# Editing a minibinder against an ImmA/IrrE family metallo-endopeptidase

The target, from Zhihengliuella, possibly one domain of a larger protein: MLVKEAAKLDAEQVLNTYWDGNFPVDVNGIAKKMGVEVFDSILASDISGYIVKRPGEPAEIHVATDHVPTRKRFTVAHELGHFVERTTRAGDDDFGYVEKRGGKRTLQEFYADEFAGHVLMPQKDVDKMGREGKKPFEMAKAFGVSLDAMMVRLRRLHADA

The starting binder, 73 residues long: MSEEEKRAAIRSGRAMARALASLDPESSEWESLFRSLIILFSRVSGLSPEVRRELVRIIEATEADAERRLAAR

The site combines target strands, carrying Tyr50, Val52 and Val98, with loops that include Ile42 to Ile47. The binder's first helix lies against Tyr50 and Val52, while its second runs past Lys100 and along that loop stretch.

Every structure here is computed, and every binding outcome is inferred from those models rather than measured. Each trial edits the best design so far, initially the starting binder, and is compared with it.

## Trial 1: R11E/S36W

How would R11E/S36W change the binder's engagement with the target?

Result: It greatly weakens predicted engagement. Before the edits, Arg11 in the first helix rests on the target's Phe39. Ser36 in the second touches the target's Leu43 and hydrogen-bonds to the backbone of Ala44. The variant has no reliable placement on the target. Tryptophan may be too large to sit so near a backbone, but the charge reversal at position 11 could also be responsible. Neither edit is kept.

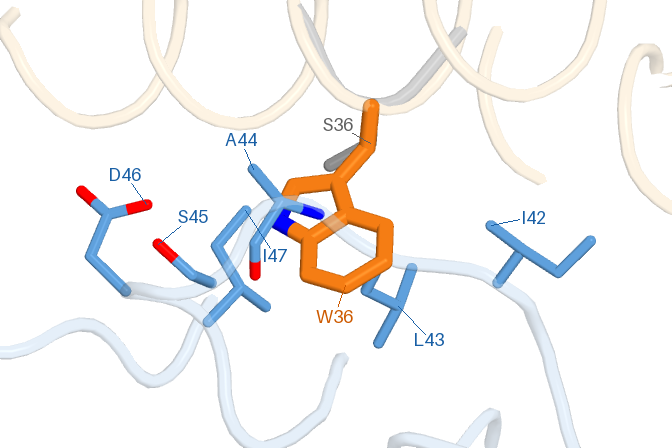
S36W near target Leu43 and Ala44, with the variant laid onto the earlier pose, the old side chain gray, the new one orange and target residues blue. Throughout, dashed lines are the polar contacts of just the one model drawn; the text follows the consensus of the predictions, so the two can differ.

## Trial 2: S22M/E29F

Does the S22M/E29F variant gain or lose affinity for the target?

Result: It loses a great deal of predicted affinity. The binder's Ser22, in the first helix, hydrogen-bonds to the target's Arg54, and Glu29, in the second, lies against Val98 and Lys100. Both become hydrophobic, and the modelled docking turns uncertain. The effects of the two edits cannot be separated here, and both are dropped.

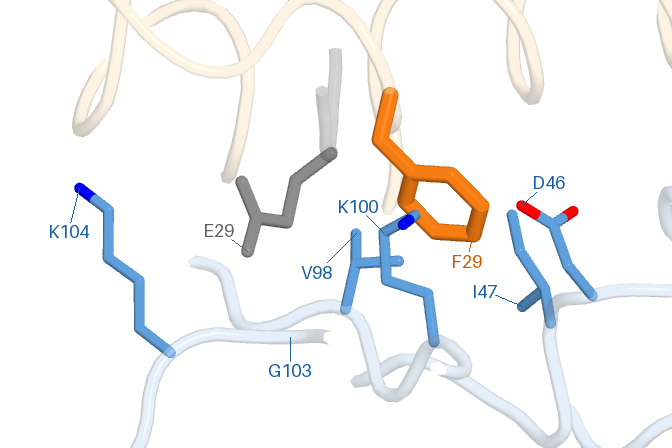
E29F near target Val98 and Lys100, with the variant overlaid on the earlier pose.

## Trial 3: A19K

If A19K were made, would you call the result a stronger or weaker binder?

Result: Much weaker, by prediction. Ala19 faces the target's Tyr50 and Val52 from the first helix. With lysine there, no convincing complex emerges. A likely reason is that this greasy surface offers nothing to compensate a buried positive charge. Alanine stays.

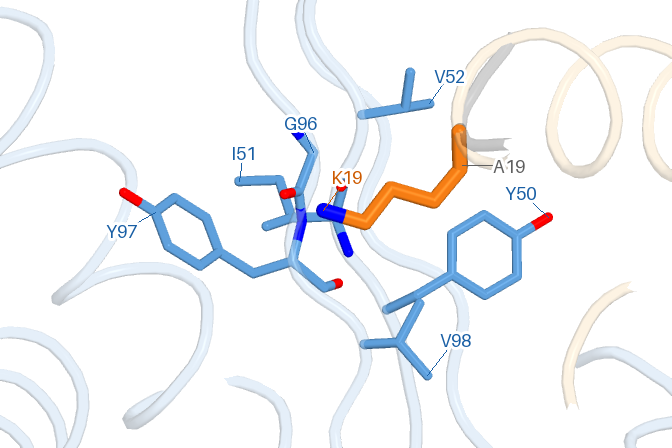
A19K beside target Tyr50, Val52 and Val98, with the variant placed on the earlier pose.

## Trial 4: L23F

Compared with the best design so far, does L23F improve binding?

Result: No, predicted binding declines sharply. Leu23, in the loop after the first helix, touches the target's Val98. Phenylalanine reaches Gly96 and Tyr97 as well, but the binder's Ala15 loses touch with Tyr50 and His62, and Met16 loses its backbone hydrogen bond to Tyr50. The ring seems to gain local contact by shifting the helix off its seat. The edit is discarded.

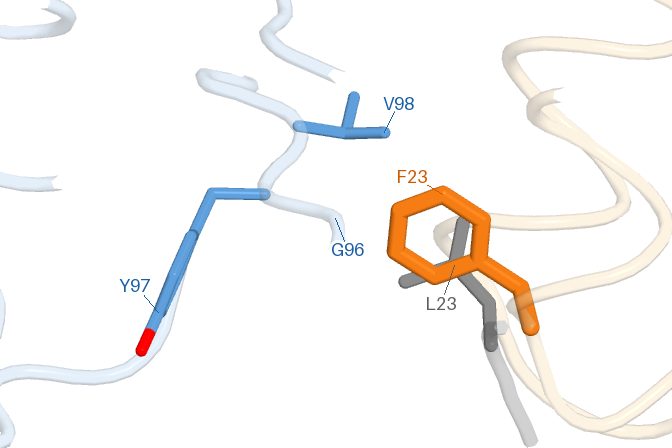
L23F beside target Gly96, Tyr97 and Val98.

## Trial 5: S32W

What would S32W do to engagement with the target?

Result: It severely weakens modelled engagement. Ser32, in the second helix, hydrogen-bonds to the target's Asp46 and nestles against Ile47 and Lys100. Tryptophan removes the hydroxyl and probably overfills this space, and the binder's position becomes uncertain. Serine stays.

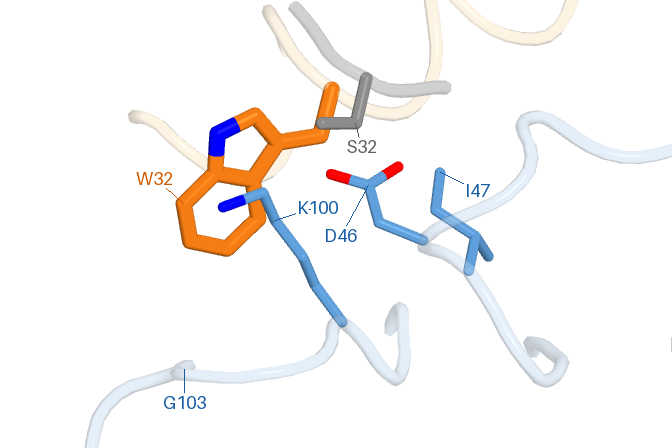
S32W among target Asp46, Ile47 and Lys100.

## Trial 6: R35V

Is affinity gained or lost with R35V?

Result: Predicted affinity is lost, by a wide margin. Arg35 reaches from the second helix to form a salt bridge with the target's Asp46. Valine is short, uncharged and less comfortable in a helix, and the variant yields no trustworthy docking. The missing charge pair is the likeliest cause, and arginine is retained.

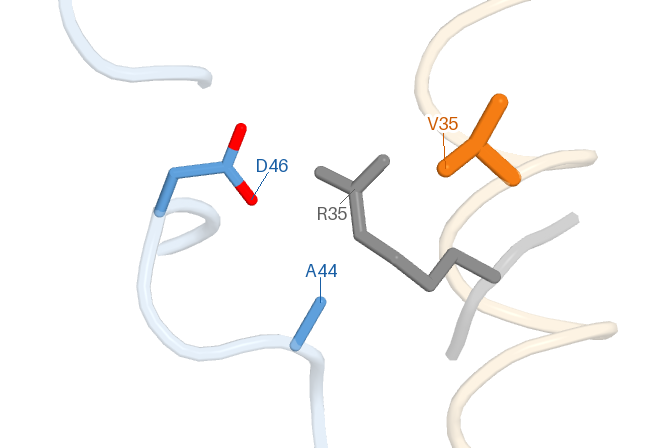
R35V near target Ala44 and Asp46.

## Trial 7: I39V

Would I39V make a stronger or weaker binder?

Result: Weaker, in the prediction. Ile39, in the second helix, sits against the target's Ala44. Valine, one carbon smaller, gives up that contact and only grazes Ile42. The binder's Arg35 and Ser36 now lean on Ala44, apparently without making up for isoleucine's reach. The edit is not kept.

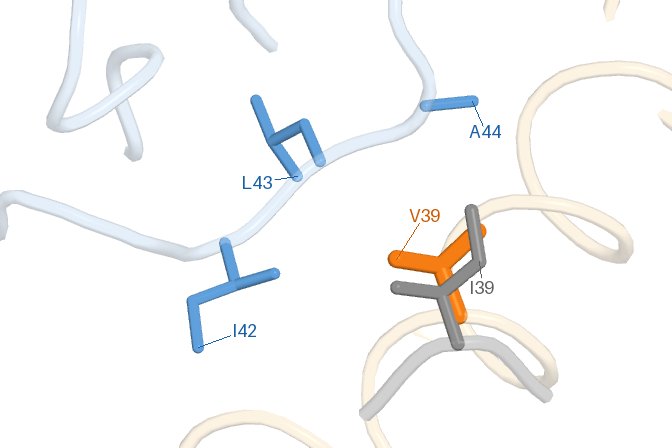
I39V next to target Ile42, Leu43 and Ala44.

## Trial 8: L40I

Does the L40I version bind better than the best design so far?

Result: No, computed binding declines. In the second helix, both leucine and isoleucine merely brush the target's Ile42, so the contacts do not explain the drop. Isoleucine's branching near the backbone might disturb the binder's own packing. Leucine stays.

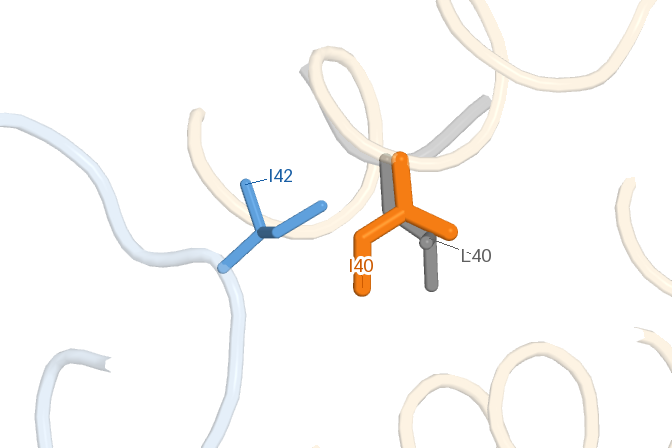
L40I near target Ile42.

## Trial 9: A19L

How would A19L alter engagement with the target?

Result: It strengthens predicted engagement. Leucine keeps alanine's contacts with the target's Tyr50 and Val52 and extends to Gly96 and Val98, although the binder's Glu29 slips away from Lys100. Taken with the lysine trial, this suggests that position 19 has room for a larger side chain, provided it is hydrophobic. A19L joins the best design so far.

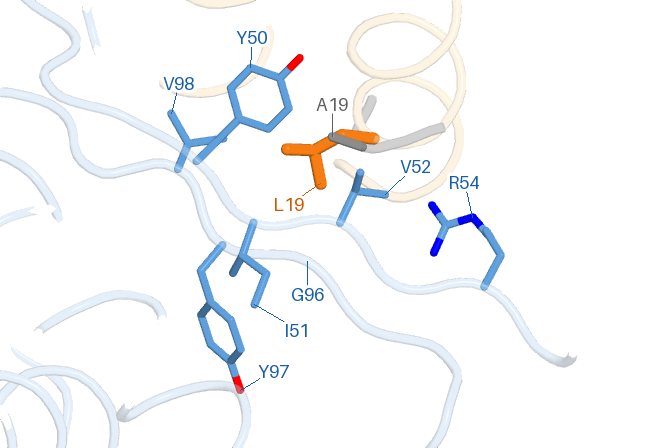
A19L among target Tyr50, Val52, Gly96 and Val98.

## Trial 10: A15L

Does the A15L variant gain or lose affinity?

Result: It loses much of its predicted affinity. Ala15, one helical turn from Leu19, fits against the target's Tyr50 and His62. Leucine leaves both and touches Glu60 instead. The binder's Arg18 gives up its links to Arg54, Glu57 and Glu60 and pairs with Asp94, while Leu23 and Glu29 regain contact with Val98 and Lys100, respectively. This spot appears too tight for leucine, so alanine stays.

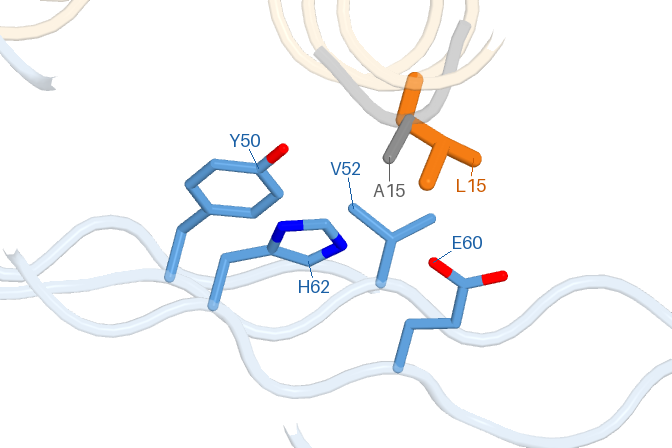
A15L near target Tyr50, Glu60 and His62.

## Trial 11: S22L

With S22L, would you call the binder stronger or weaker?

Result: Stronger, as modelled. Position 22 trades serine's hydrogen bond to the target's Arg54 for leucine packing against Phe95. The binder's Arg18 moves from Glu57 and Glu60 to Asp94, touches Val52, and now faces the like charge of Arg54 without its former hydrogen bond. The hydrophobic contact plausibly outweighs these costs. Methionine was only tried here alongside E29F, so its own effect remains unknown. S22L is carried forward.

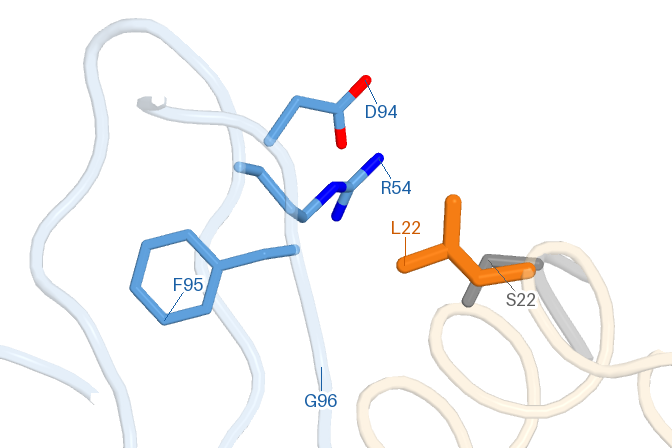
S22L beside target Arg54, Asp94 and Phe95.

## Trial 12: S2T

Does S2T improve binding over the best design so far?

Result: No, predicted binding is on a par. Neither serine nor threonine makes lasting contact with the target from the binder's N-terminal tail. The binder's Arg18 swings back from Asp94 to Glu57 and Glu60, which suggests that its choice of acidic partner matters little. The edit is not adopted.

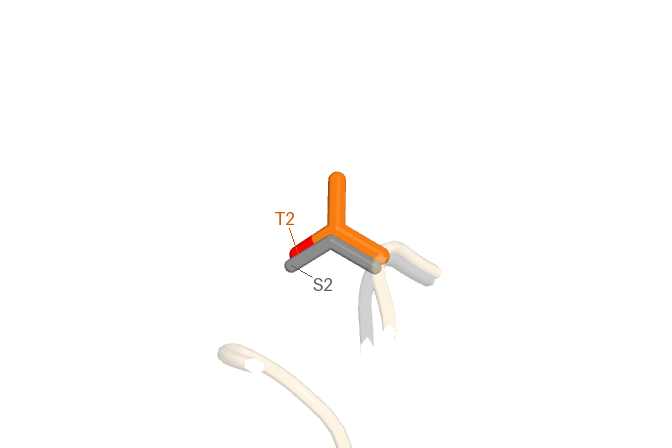
S2T, with no target residue close enough to be drawn.

## Trial 13: I39N

How would I39N affect engagement with the target?

Result: It markedly weakens predicted engagement. Asparagine keeps isoleucine's contact with the target's Ala44 and adds hydrogen bonds to the backbone and side chain of Ser45, while the binder's Glu29 loses contact with Lys100. The contacts alone do not account for so large a drop. Hydrogen bonds that merely replace those to water may be worth less than isoleucine's nonpolar bulk, which valine also reduces. Isoleucine stays.

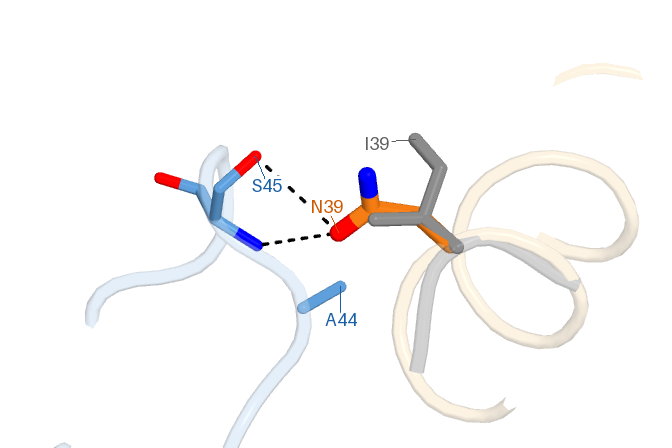
I39N beside target Ala44 and Ser45, with the old binder laid onto the new pose.

## Trial 14: S32E

Does S32E bring a gain or a loss of affinity?

Result: A loss, by prediction. Glutamate still touches the target's Ile47 and Lys100, but it replaces serine's hydrogen bond to Asp46 with a neighbouring negative charge. Together with the tryptophan trial, this points to a need for a small hydrogen-bond donor. The edit is dropped.

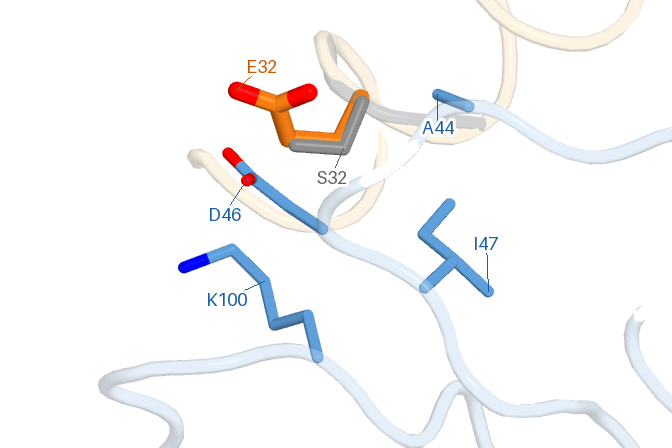
S32E near target Asp46, Ile47 and Lys100.

## Trial 15: S36E/R43K

If S36E/R43K were made, would the binder be stronger or weaker?

Result: It is predicted to be far weaker. In the second helix, Ser36 bonds to the backbone of the target's Ala44, and Arg43 rests on Ile42. The variant finds no dependable fit. Glutamate, like tryptophan earlier, may crowd the target loop, but position 36 is never edited alone and lysine may share the blame. Neither edit is kept.

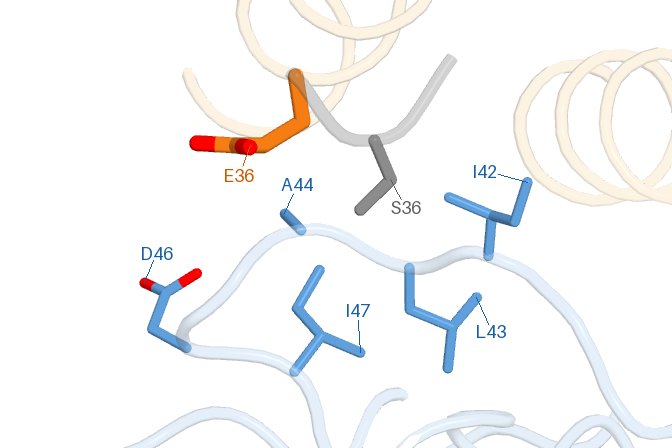
S36E near target Leu43, Ala44 and Asp46.

## Trial 16: M16A/E63K

Does M16A/E63K bind better than the best design so far?

Result: Yes, predicted binding improves. Met16, in the first helix, lies against the target's Tyr50, whereas alanine makes a backbone hydrogen bond to it. The binder's Ser12 gains a hydrogen bond to Ser41, and Arg18 returns from Asp94 to Glu57 and Glu60. Position 63, in the third helix, stays clear of the target with either residue. A smaller side chain at 16 may let the helix settle closer, but the charge reversal could contribute too. Both edits are carried forward.

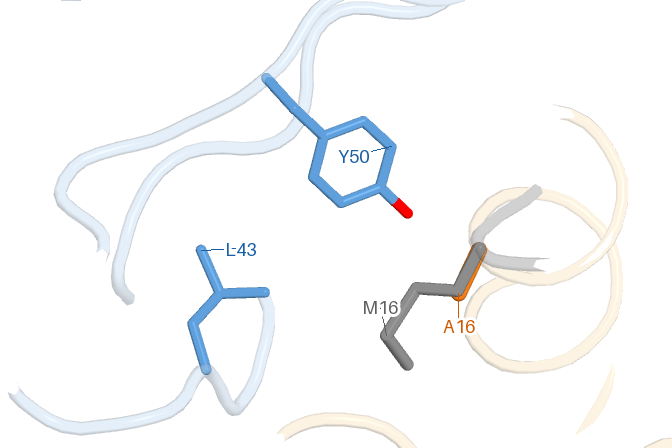
M16A near target Leu43 and Tyr50.

## Trial 17: S28Y

What does S28Y do to engagement with the target?

Result: It greatly weakens computed engagement. Ser28, early in the second helix, touches the target's Lys100. With tyrosine, the complex can no longer be modelled with confidence, perhaps because the ring crowds that lysine. Serine stays.

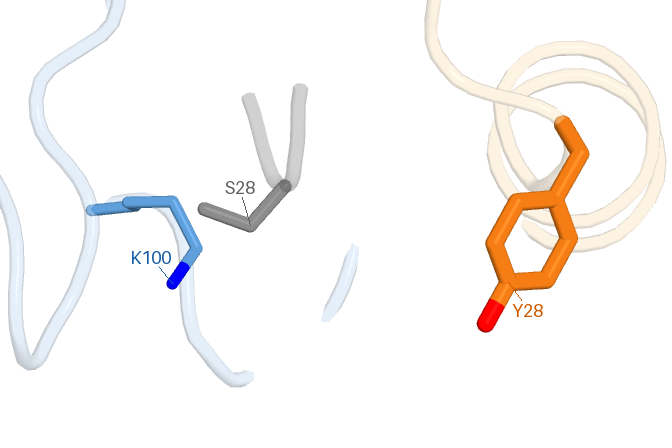
S28Y beside target Lys100, with the variant superimposed on the earlier pose.

## Trial 18: E29Y

Does the E29Y variant gain or lose affinity?

Result: It loses heavily in predicted affinity. The binder's Glu29 lies against the target's Val98 and Lys100, while tyrosine holds no consistent contact with the target. A flexible, acidic side chain probably suits the lysine's surroundings better than a rigid ring, which would also fit the earlier outcome with E29F. Glutamate stays.

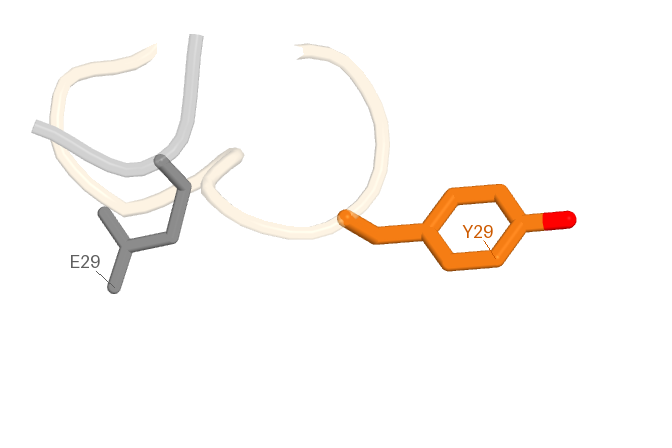
E29Y, with the old binder laid onto the new pose and no target residue near enough to show.

## The final design

The best design overall comes from trial 16: MSEEEKRAAIRSGRAAARLLALLDPESSEWESLFRSLIILFSRVSGLSPEVRRELVRIIEATKADAERRLAAR

It carries M16A/A19L/S22L/E63K. It is predicted to bind far better than the starting design, and its interface is modelled with confidence.

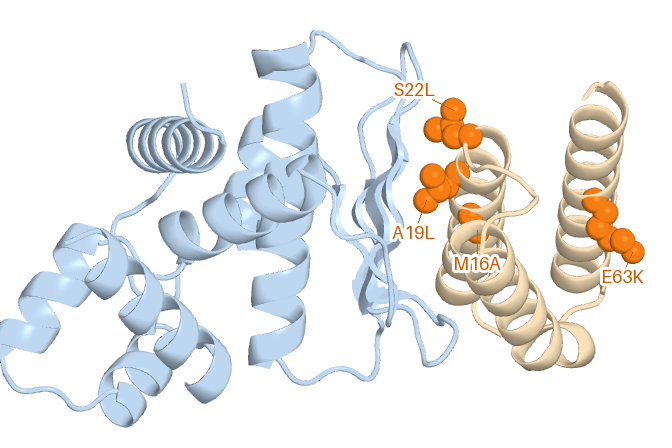
The whole final complex, with the target pale blue, the binder pale orange and side chains that differ from the start as orange spheres.

## What this target wants from a binder

On the first helix, the predictions favor hydrophobic side chains matched to the space available. Leu19 covers the target's Tyr50, Val52, Gly96 and Val98, and Leu22 reaches Phe95. Position 15 does better as alanine against Tyr50 and His62. Alanine also appears to suit position 16, though it was only tried with E63K. Arg18 finds acidic partners nearby.

On the second helix, the predictions favor the original residues. Ser32 and Arg35 supply a hydrogen bond and a positive charge to the target's Asp46, Ser28 and Glu29 meet Lys100, and Ile39 covers Ala44. Leucine is preferred to isoleucine at 40. A small donor at 36 probably helps too, on the evidence of paired edits.

The models argue against aromatic rings at binder positions 23, 28, 29 and 32, a positive charge at 19, a negative charge beside the target's Asp46, and a smaller or polar residue at 39. Extra contacts alone do not ensure better predicted binding, especially when they come at the expense of the fit against the target's Tyr50.